Designing a minibinder against acylphosphatase

This site on acylphosphatase mixes charged side chains, amides and nonpolar groups across a helix and neighboring loops. A binder displaces water from all of them and must offer suitable partners in return.

Target sequence: MVILTLINYTRVHIFVSGKVQGVYYRQNTAQKAEELGIVGWVRNLSDGRVESVMEGLDVNIDKMLSWCKFGPKDALVTDIKIMNEEYKKEFSTFDIVKTL

Starting binder, 94 residues: MSPEEQLRRILREMKRLFRRYERAKKKYKDNREKIRAMRSFERQFRSKTREAESVLRNAGGRSTAEQRSLVRNIRYYYLNAKYSVEDLEKGRDD

Predicted structure:
């Protein structure tokens, strides 16, 4: 008998506010996403926020979002805006991209 | 030496180089000197990233998930430095 397992892929679009630039937040996000098998991208915004789009298994996205609320040791996250989006399977890797 | 062992060696070298980069960013107060130093480190990160990519090309066959993951982790050091320098050059936080 084959056990059917629910596998849900999720896409989230997030904006992270606080002391999140100049503290290696992008690099640590990419390293954590790689560890969790999450694909997408992360970037700094000129307004001081960090922006990311992430696709992956919902259980791993949950772990990723929990990490993003704290970030690396020198970060101070004051707010995180999380928008759920329709999963598109848009990405094959996780990248650090140009500041917008 | 296996491709994985070569890539792990390069990643260790990147981590050592990254610690020097962190110290250099804290050392310089003048932005022009800081940018110049950061650009020097960026070039070194880029060189090691290209070395890692070459290991993958020279291994032949299809790359493994571990090999690709190691190269991406190496590239993150380079991409972080690249965009941090660009941000500082444009008067933004790095």
């Amino acid at each position: 008998m084959v056990i059917l397992t629910l596998i849900n892929y999720t896409r989230v679009h997030i904006f992270v506010s606080g002391k999140v630039q100049g503290v290696y937040y992008r690099q640590n996000t990419a390293q954590k996403a790689e560890e969790l098998g999450i694909v997408g991208w992360v970037r700094n915004l000129s307004d001081g926020r960090v922006e990311s789009v992430m696709e992956g298994l919902d259980v791993n996205i949950d772990k990723m979002l929990s990490w993003c609320k704290f970030g690396p040791k020198d970060a101070l996250v004051t707010d995180i805006k999380i928008m759920n989006e329709e999963y598109k399977k848009e990405f094959s890797t996780f990248d650090i991209v140009k500041t917008l | 030496m296996s491709p994985e062992e070569q890539l792990r060696r390069i990643l260790r070298e990147m981590k050592r180089l990254f610690r020097r980069y962190e110290r250099a960013k804290k050392k310089y107060k003048d932005n022009r000197e800081k940018i110049r130093a950061m650009r020097s480190f960026e070039r070194q990160f880029r060189s090691k990233t290209r070395e890692a990519e070459s290991v993958l090309r020279n291994a032949g066959g299809r790359s493994t998930a571990e090999q690709r993951s190691l190269v991406r982790n190496i590239r993150y050091y380079y991409l972080n430095a690249k965009y941090s320098v660009e941000d500082l050059e444009k008067g933004r936080d790095d």

All structures and binding effects here are computed rather than measured. Each mutant is made from the running best, initially the starting binder, and compared with it. Changes always refer to binder residues.

Q: Is binding impaired by F18H?

A: Yes, it is predicted to be severely impaired. In helix 1, F18 rests against target Y24 and Q27. Histidine is smaller and more polar, but this mutant has no reliable bound structure to reveal the cause.

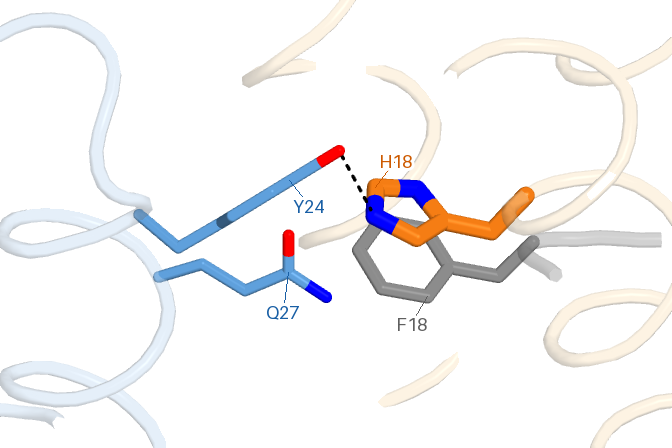
F18H beside target Y24 and Q27, with the old side chain gray, the new one orange and target residues blue. In every panel, a dashed line is a polar contact in that particular model; the description keeps to bonds found in a majority of the models.

Q: Would N80I hurt how this binder sticks to the target?

A: Yes, it is predicted to hurt badly. In helix 3, N80 hydrogen-bonds to target Q27. Isoleucine's side chain cannot do so, which may explain why no convincing complex emerges.

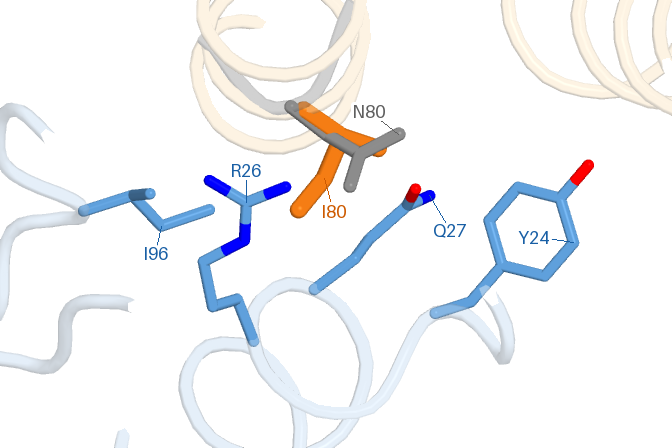
N80I overlaid on the earlier pose, near target R26 and Q27.

Q: Does R72K disrupt association with the target?

A: Yes, modelled association weakens. Lysine keeps this helix 3 position's salt bridge to target E34 but loses target T93. Binder Y76 also loses its hydrogen bond to target E34 and its packing against target F94, suggesting that arginine's broad tip helps organize its neighbors.

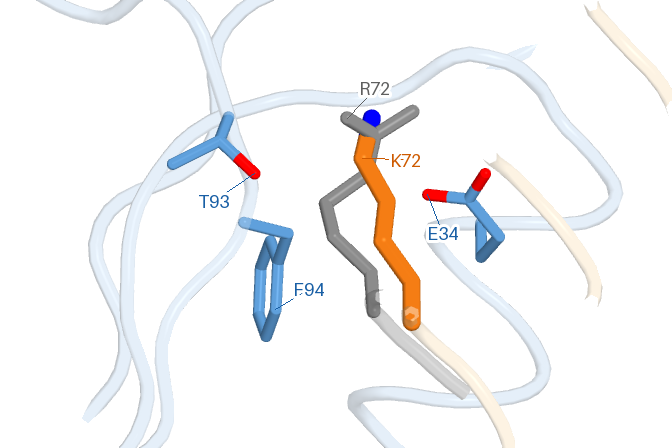
R72K beside target E34, T93 and F94.

Q: Is binding impaired by N80F, S84M and R92L?

A: Yes, predicted binding falls sharply, with no dependable placement. Originally, N80 and S84 hydrogen-bond to target Q27 and R26 respectively, and R92 in the tail touches target T99. Nonpolar replacements plausibly suit these polar partners poorly, though the blame cannot be divided.

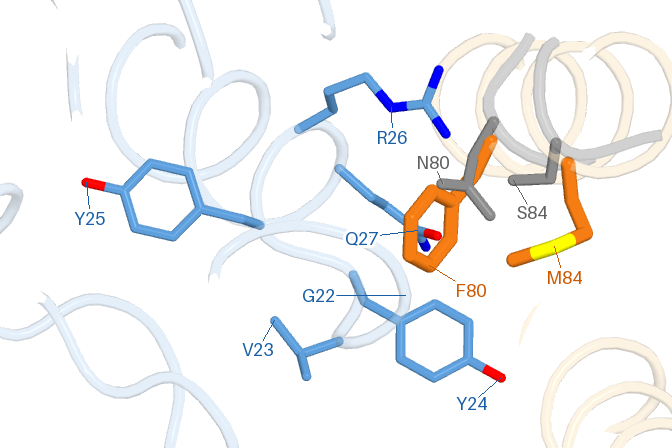
N80F and S84M overlaid on the earlier pose, near target Y24, R26 and Q27.

Q: Would Y83E with R92H hurt binding?

A: Yes, a large loss is expected, and the bound arrangement becomes uncertain. Y83 in helix 3 lies across target I96, V97 and K98, a surface glutamate probably covers poorly. Altering R92's contact with target T99 may also contribute.

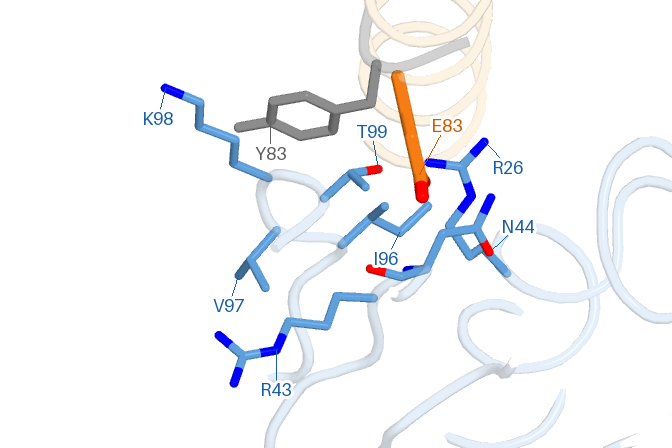
Y83E overlaid on the earlier pose, near target I96, V97 and K98.

Q: Does D87E disrupt association?

A: Yes, computed association suffers greatly, leaving no trustworthy complex. D87 in helix 3 forms a salt bridge with target R26 and a hydrogen bond to target T99. Glutamate keeps the charge but adds a carbon, so reach appears to matter.

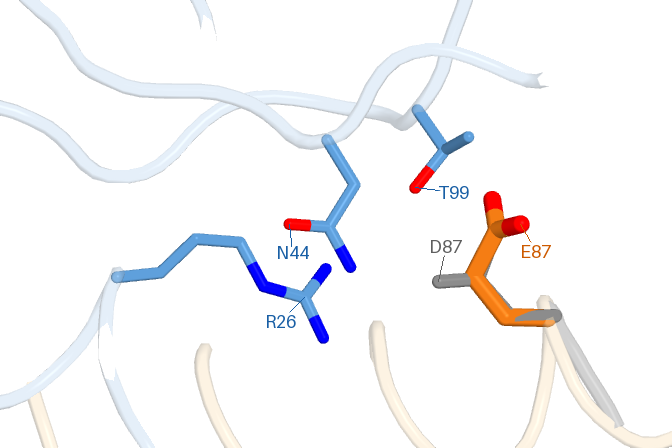
D87E overlaid on the earlier pose, near target R26, N44 and T99.

Q: Is binding impaired by N73Q with N80D?

A: Not at all; predicted binding is enhanced, and this becomes the running best. In helix 3, N73 only grazes target Q31 and E34, whereas Q73 packs against both and hydrogen-bonds to the former through its backbone. D80 trades a hydrogen bond with target Q27 for a salt bridge with target R26. Together these gains seem to outweigh lost contacts from binder F18 to target Q27 and from binder D94's backbone to target R26.

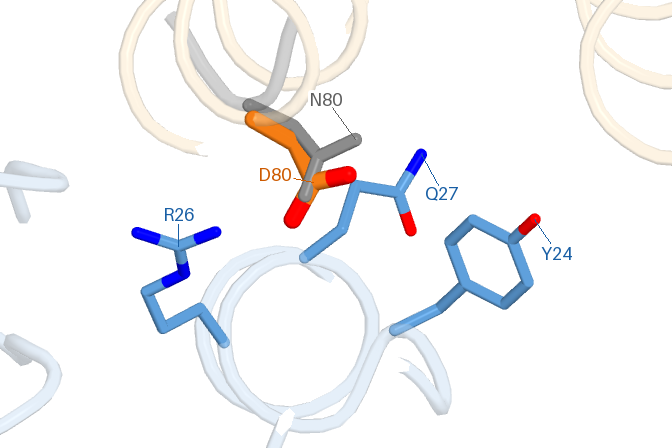
N80D beside target Y24, R26 and Q27.

Q: Would Q73N, D80Q, Y83D and D94N hurt binding?

A: Yes, they are predicted to hurt greatly, and the binder finds no settled position. They remove Q73's reach, D80's charge facing target R26 and Y83's ring, any of which could matter. D94 only brushes target Q21 and G22 beforehand.

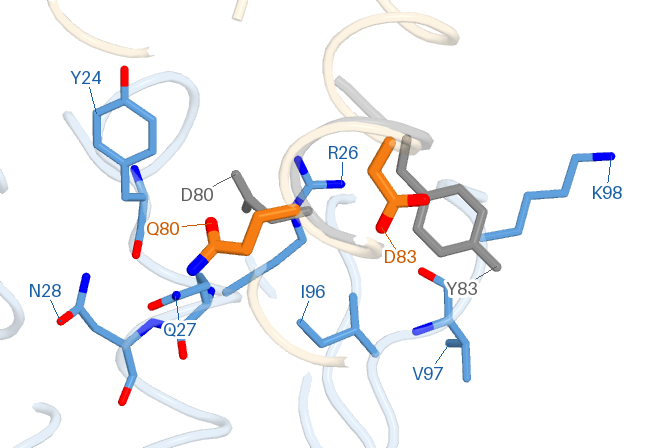
Y83D and D80Q overlaid on the earlier pose, near target R26, Q27 and I96.

Q: Does Y76T disrupt association?

A: Yes, modelled association is far weaker. Y76 in helix 3 touches target A30, Q31, E34, F94 and I96, hydrogen-bonding to target E34 and the target F94 backbone. Threonine manages only target A30 and a hydrogen bond to target Q27. Binder D87 also loses its salt bridge, suggesting that this interface shifts around the small side chain.

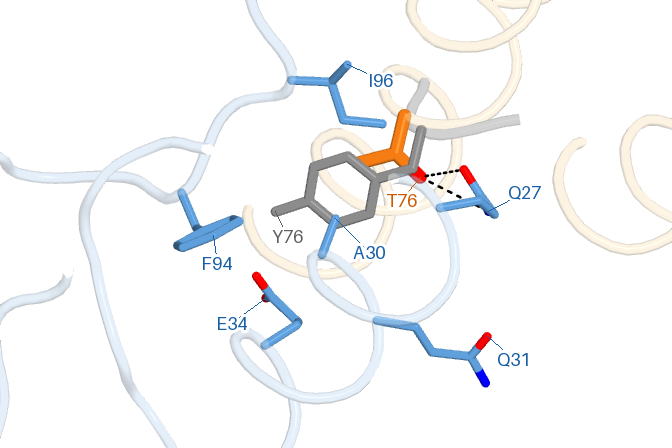
Y76T beside target Q27, A30, E34 and F94.

Q: Is binding impaired by Y21R with D87L?

A: Yes, severe impairment is predicted, without a credible bound structure. Y21 in helix 1 scarcely reaches target Y24, while D87 bonds to target R26 and T99. Losing the carboxylate is the likelier cause, but neither change is isolated.

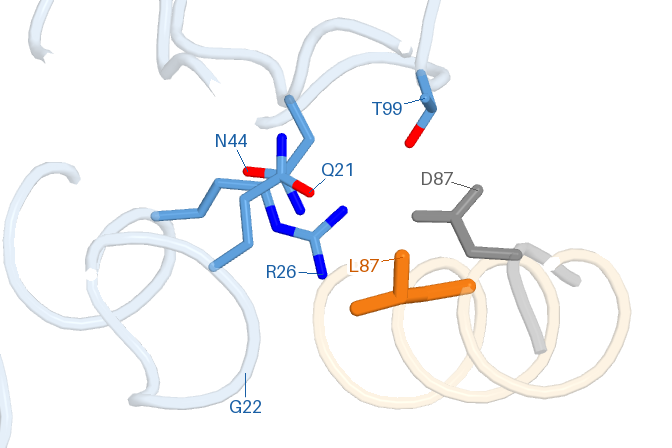
D87L overlaid on the earlier pose, near target R26, N44 and T99.

Q: Would K25F, Y76L, Y77N and L79F hurt binding?

A: Yes, they are expected to hurt badly. Beforehand, K25 skims target Y24, Y77 meets target Q27 and L79 meets target I96. Leucine cannot supply Y76's hydrogen bonds, but with four changes and no reliable placement, the cause stays open.

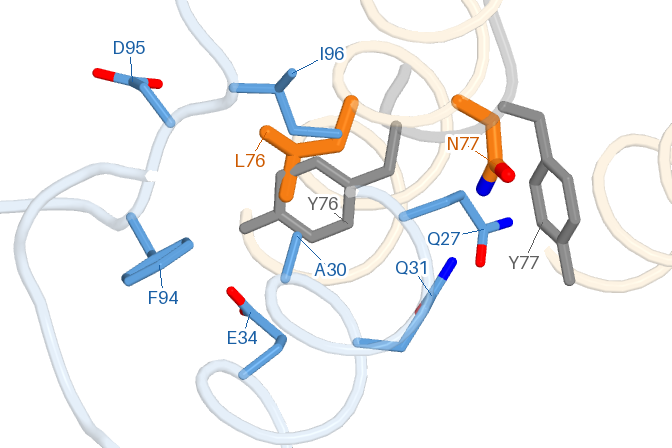
Y76L and Y77N overlaid on the earlier pose, near target Q27, E34 and F94.

Q: Do E22K and Y76I disrupt association?

A: Yes, computed association drops steeply, and the docking is unresolved. E22K reverses a helix 1 charge beside target Y24, while Y76I removes the hydroxyl that bonds to target E34 and F94. Either could contribute.

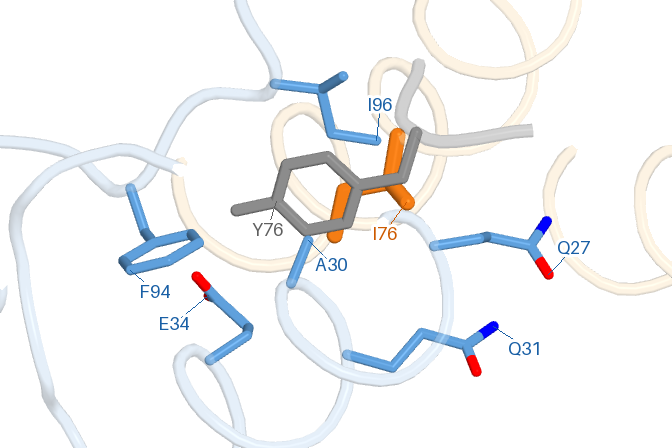
Y76I beside target A30, E34, F94 and I96.

Q: Is binding impaired by F18Y with D80N?

A: Yes, predicted binding is much poorer, with no clear bound arrangement. F18Y adds a hydroxyl near target Y24, and D80N removes the charge paired with target R26. The starting binder accommodates N80, so the lost salt bridge may be only part of the explanation.

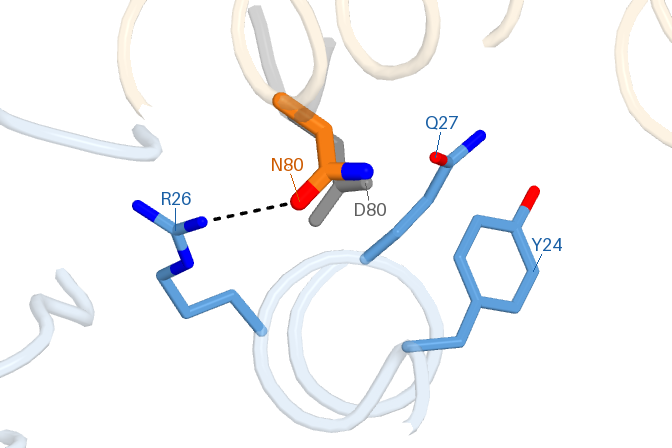
D80N beside target Y24, R26 and Q27.

Q: Would K25R hurt how the binder sticks?

A: No, it is predicted to help, and it joins the running best. Lysine in helix 1 hardly touches target Y24, whereas arginine packs against it and forms a hydrogen bond. Binder F18 also regains target Q27. Since the charge is unchanged, arginine's flat, donor-rich tip probably explains the gain.

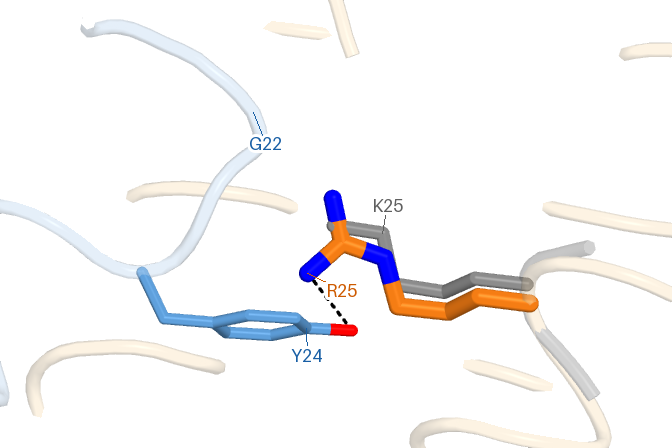
K25R beside target G22 and Y24.

Q: Do Y21E, R25H, E66K and D93P disrupt association?

A: No, modelled association is promoted, and all four carry forward. H25 leaves target Y24 for target G22. E21, like the tyrosine, grazes target Y24, P93 newly brushes target Q21, and position 66 still lacks a steady partner. The benefit may be indirect: binder K26 gains a salt bridge to target D74, and binder D80's backbone bonds to target R26.

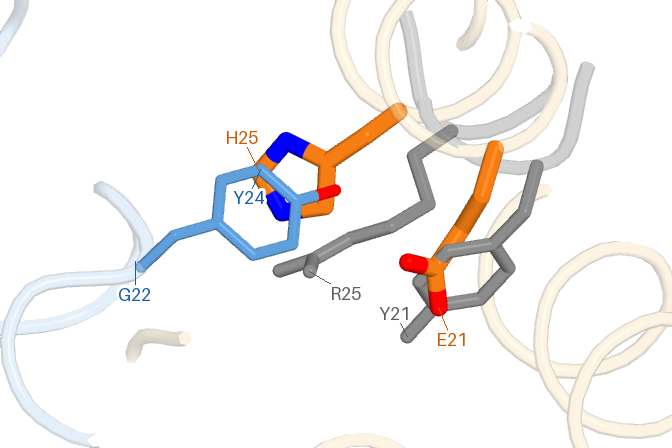
R25H and Y21E beside target G22 and Y24.

Q: Is binding impaired by E22F, H25W and R92S?

A: Yes, predicted binding is impaired. F22 still touches target Y24 but forfeits glutamate's salt bridge to target K73, and S92 loses target T99. These losses apparently outweigh W25's new hydrogen bond to the backbone of target G22.

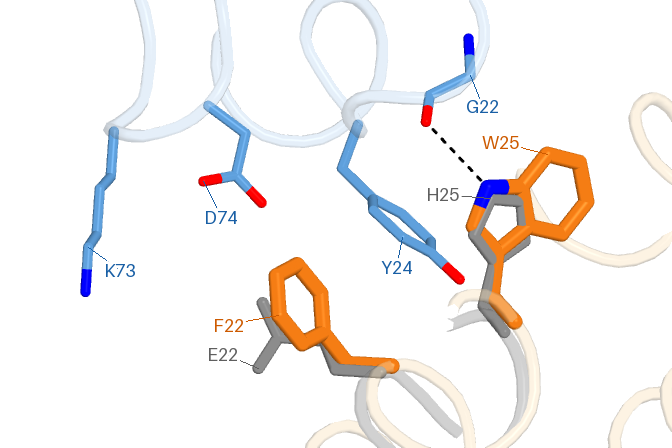
E22F and H25W beside target G22, Y24 and K73.

Q: Would F18H, L79K and D94G hurt binding?

A: No, they are expected to help, and this becomes the running best. K79 keeps leucine's packing against target I96, bonds to that residue's backbone and adds a salt bridge to target D95. G94 exchanges a salt bridge with target R26 for backbone hydrogen bonds to target G22 and N44, perhaps through glycine's flexibility. H18 still rests on target Y24, so a change that is harmful alone in the starting binder is accommodated here.

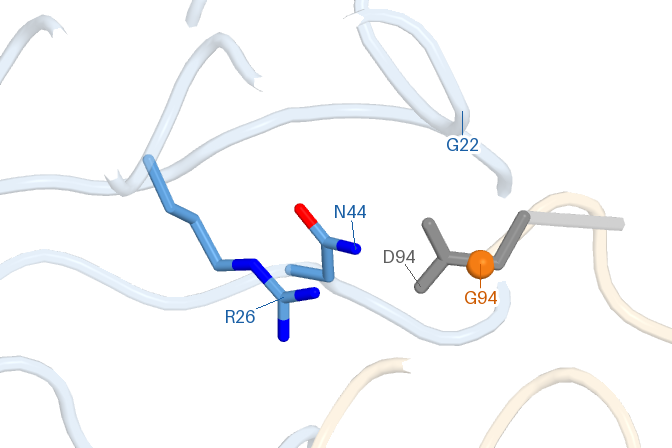
D94G beside target G22, R26 and N44.

Q: Do S2T, S63A, Y76I and R92L disrupt association?

A: No, computed association is about the same, and the running best stands. Loop positions 2 and 63 have no steady target contact, and L92 touches target S46 as arginine does. I76 packs against target Q27, A30 and Q31 without tyrosine's hydrogen bonds. A new bond from binder H18 to target Q27 may compensate, though the contacts do not fully explain this tolerance.

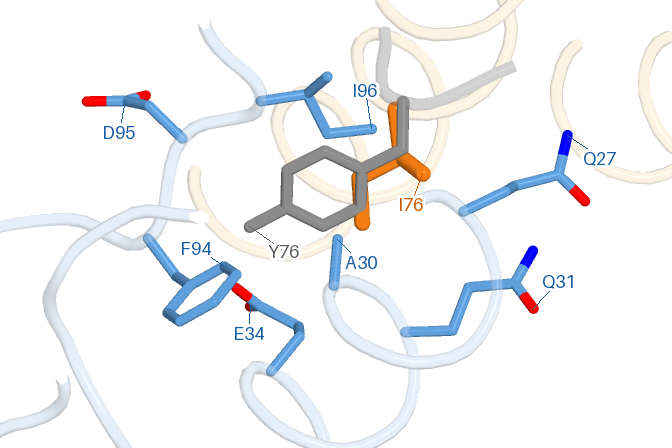
Y76I beside target Q27, A30, Q31 and E34.

The best design overall comes from the F18H, L79K and D94G mutant and is predicted to bind far better than the start. Relative to the start, it also carries Y21E, K25H, E66K, N73Q, N80D and D93P.

Final sequence: MSPEEQLRRILREMKRLHRREERAHKKYKDNREKIRAMRSFERQFRSKTREAESVLRNAGGRSTAKQRSLVRQIRYYYKDAKYSVEDLEKGRPG

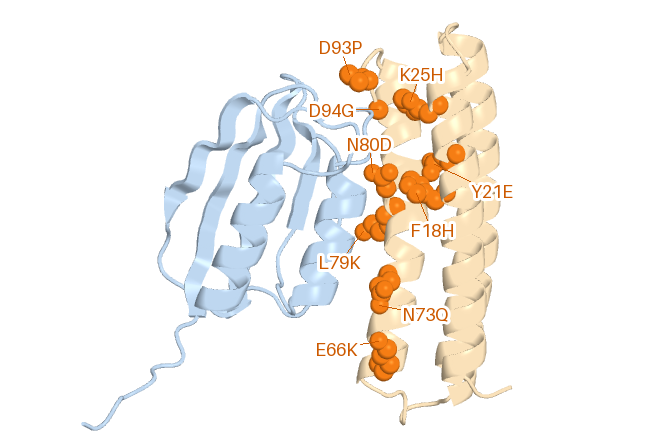
The final complex, with the target pale blue, the binder pale orange and side chains that differ from the start as orange spheres.

The predictions favor an interface carried by binder helix 3, with matched charges: arginine at 72 for target E34, and aspartates at 80 and 87 for target R26. Tyrosines at 76 and 83 cover the surface around target I96. Glutamine at 73 and lysine at 79 combine packing with polar bonds, though each succeeds only alongside other changes.

At the edges, the favored designs keep binder E22 and K26 opposite target K73 and D74, a ring at 18 against target Y24, and a tail whose backbone can hydrogen-bond. The predictions argue against nonpolar residues at 80, lengthening D87, lysine at 72 and threonine at 76. Acids at 83 appear only in poor combinations, and isoleucine at 76 is tolerated in just one setting, so it needs checking in each new design.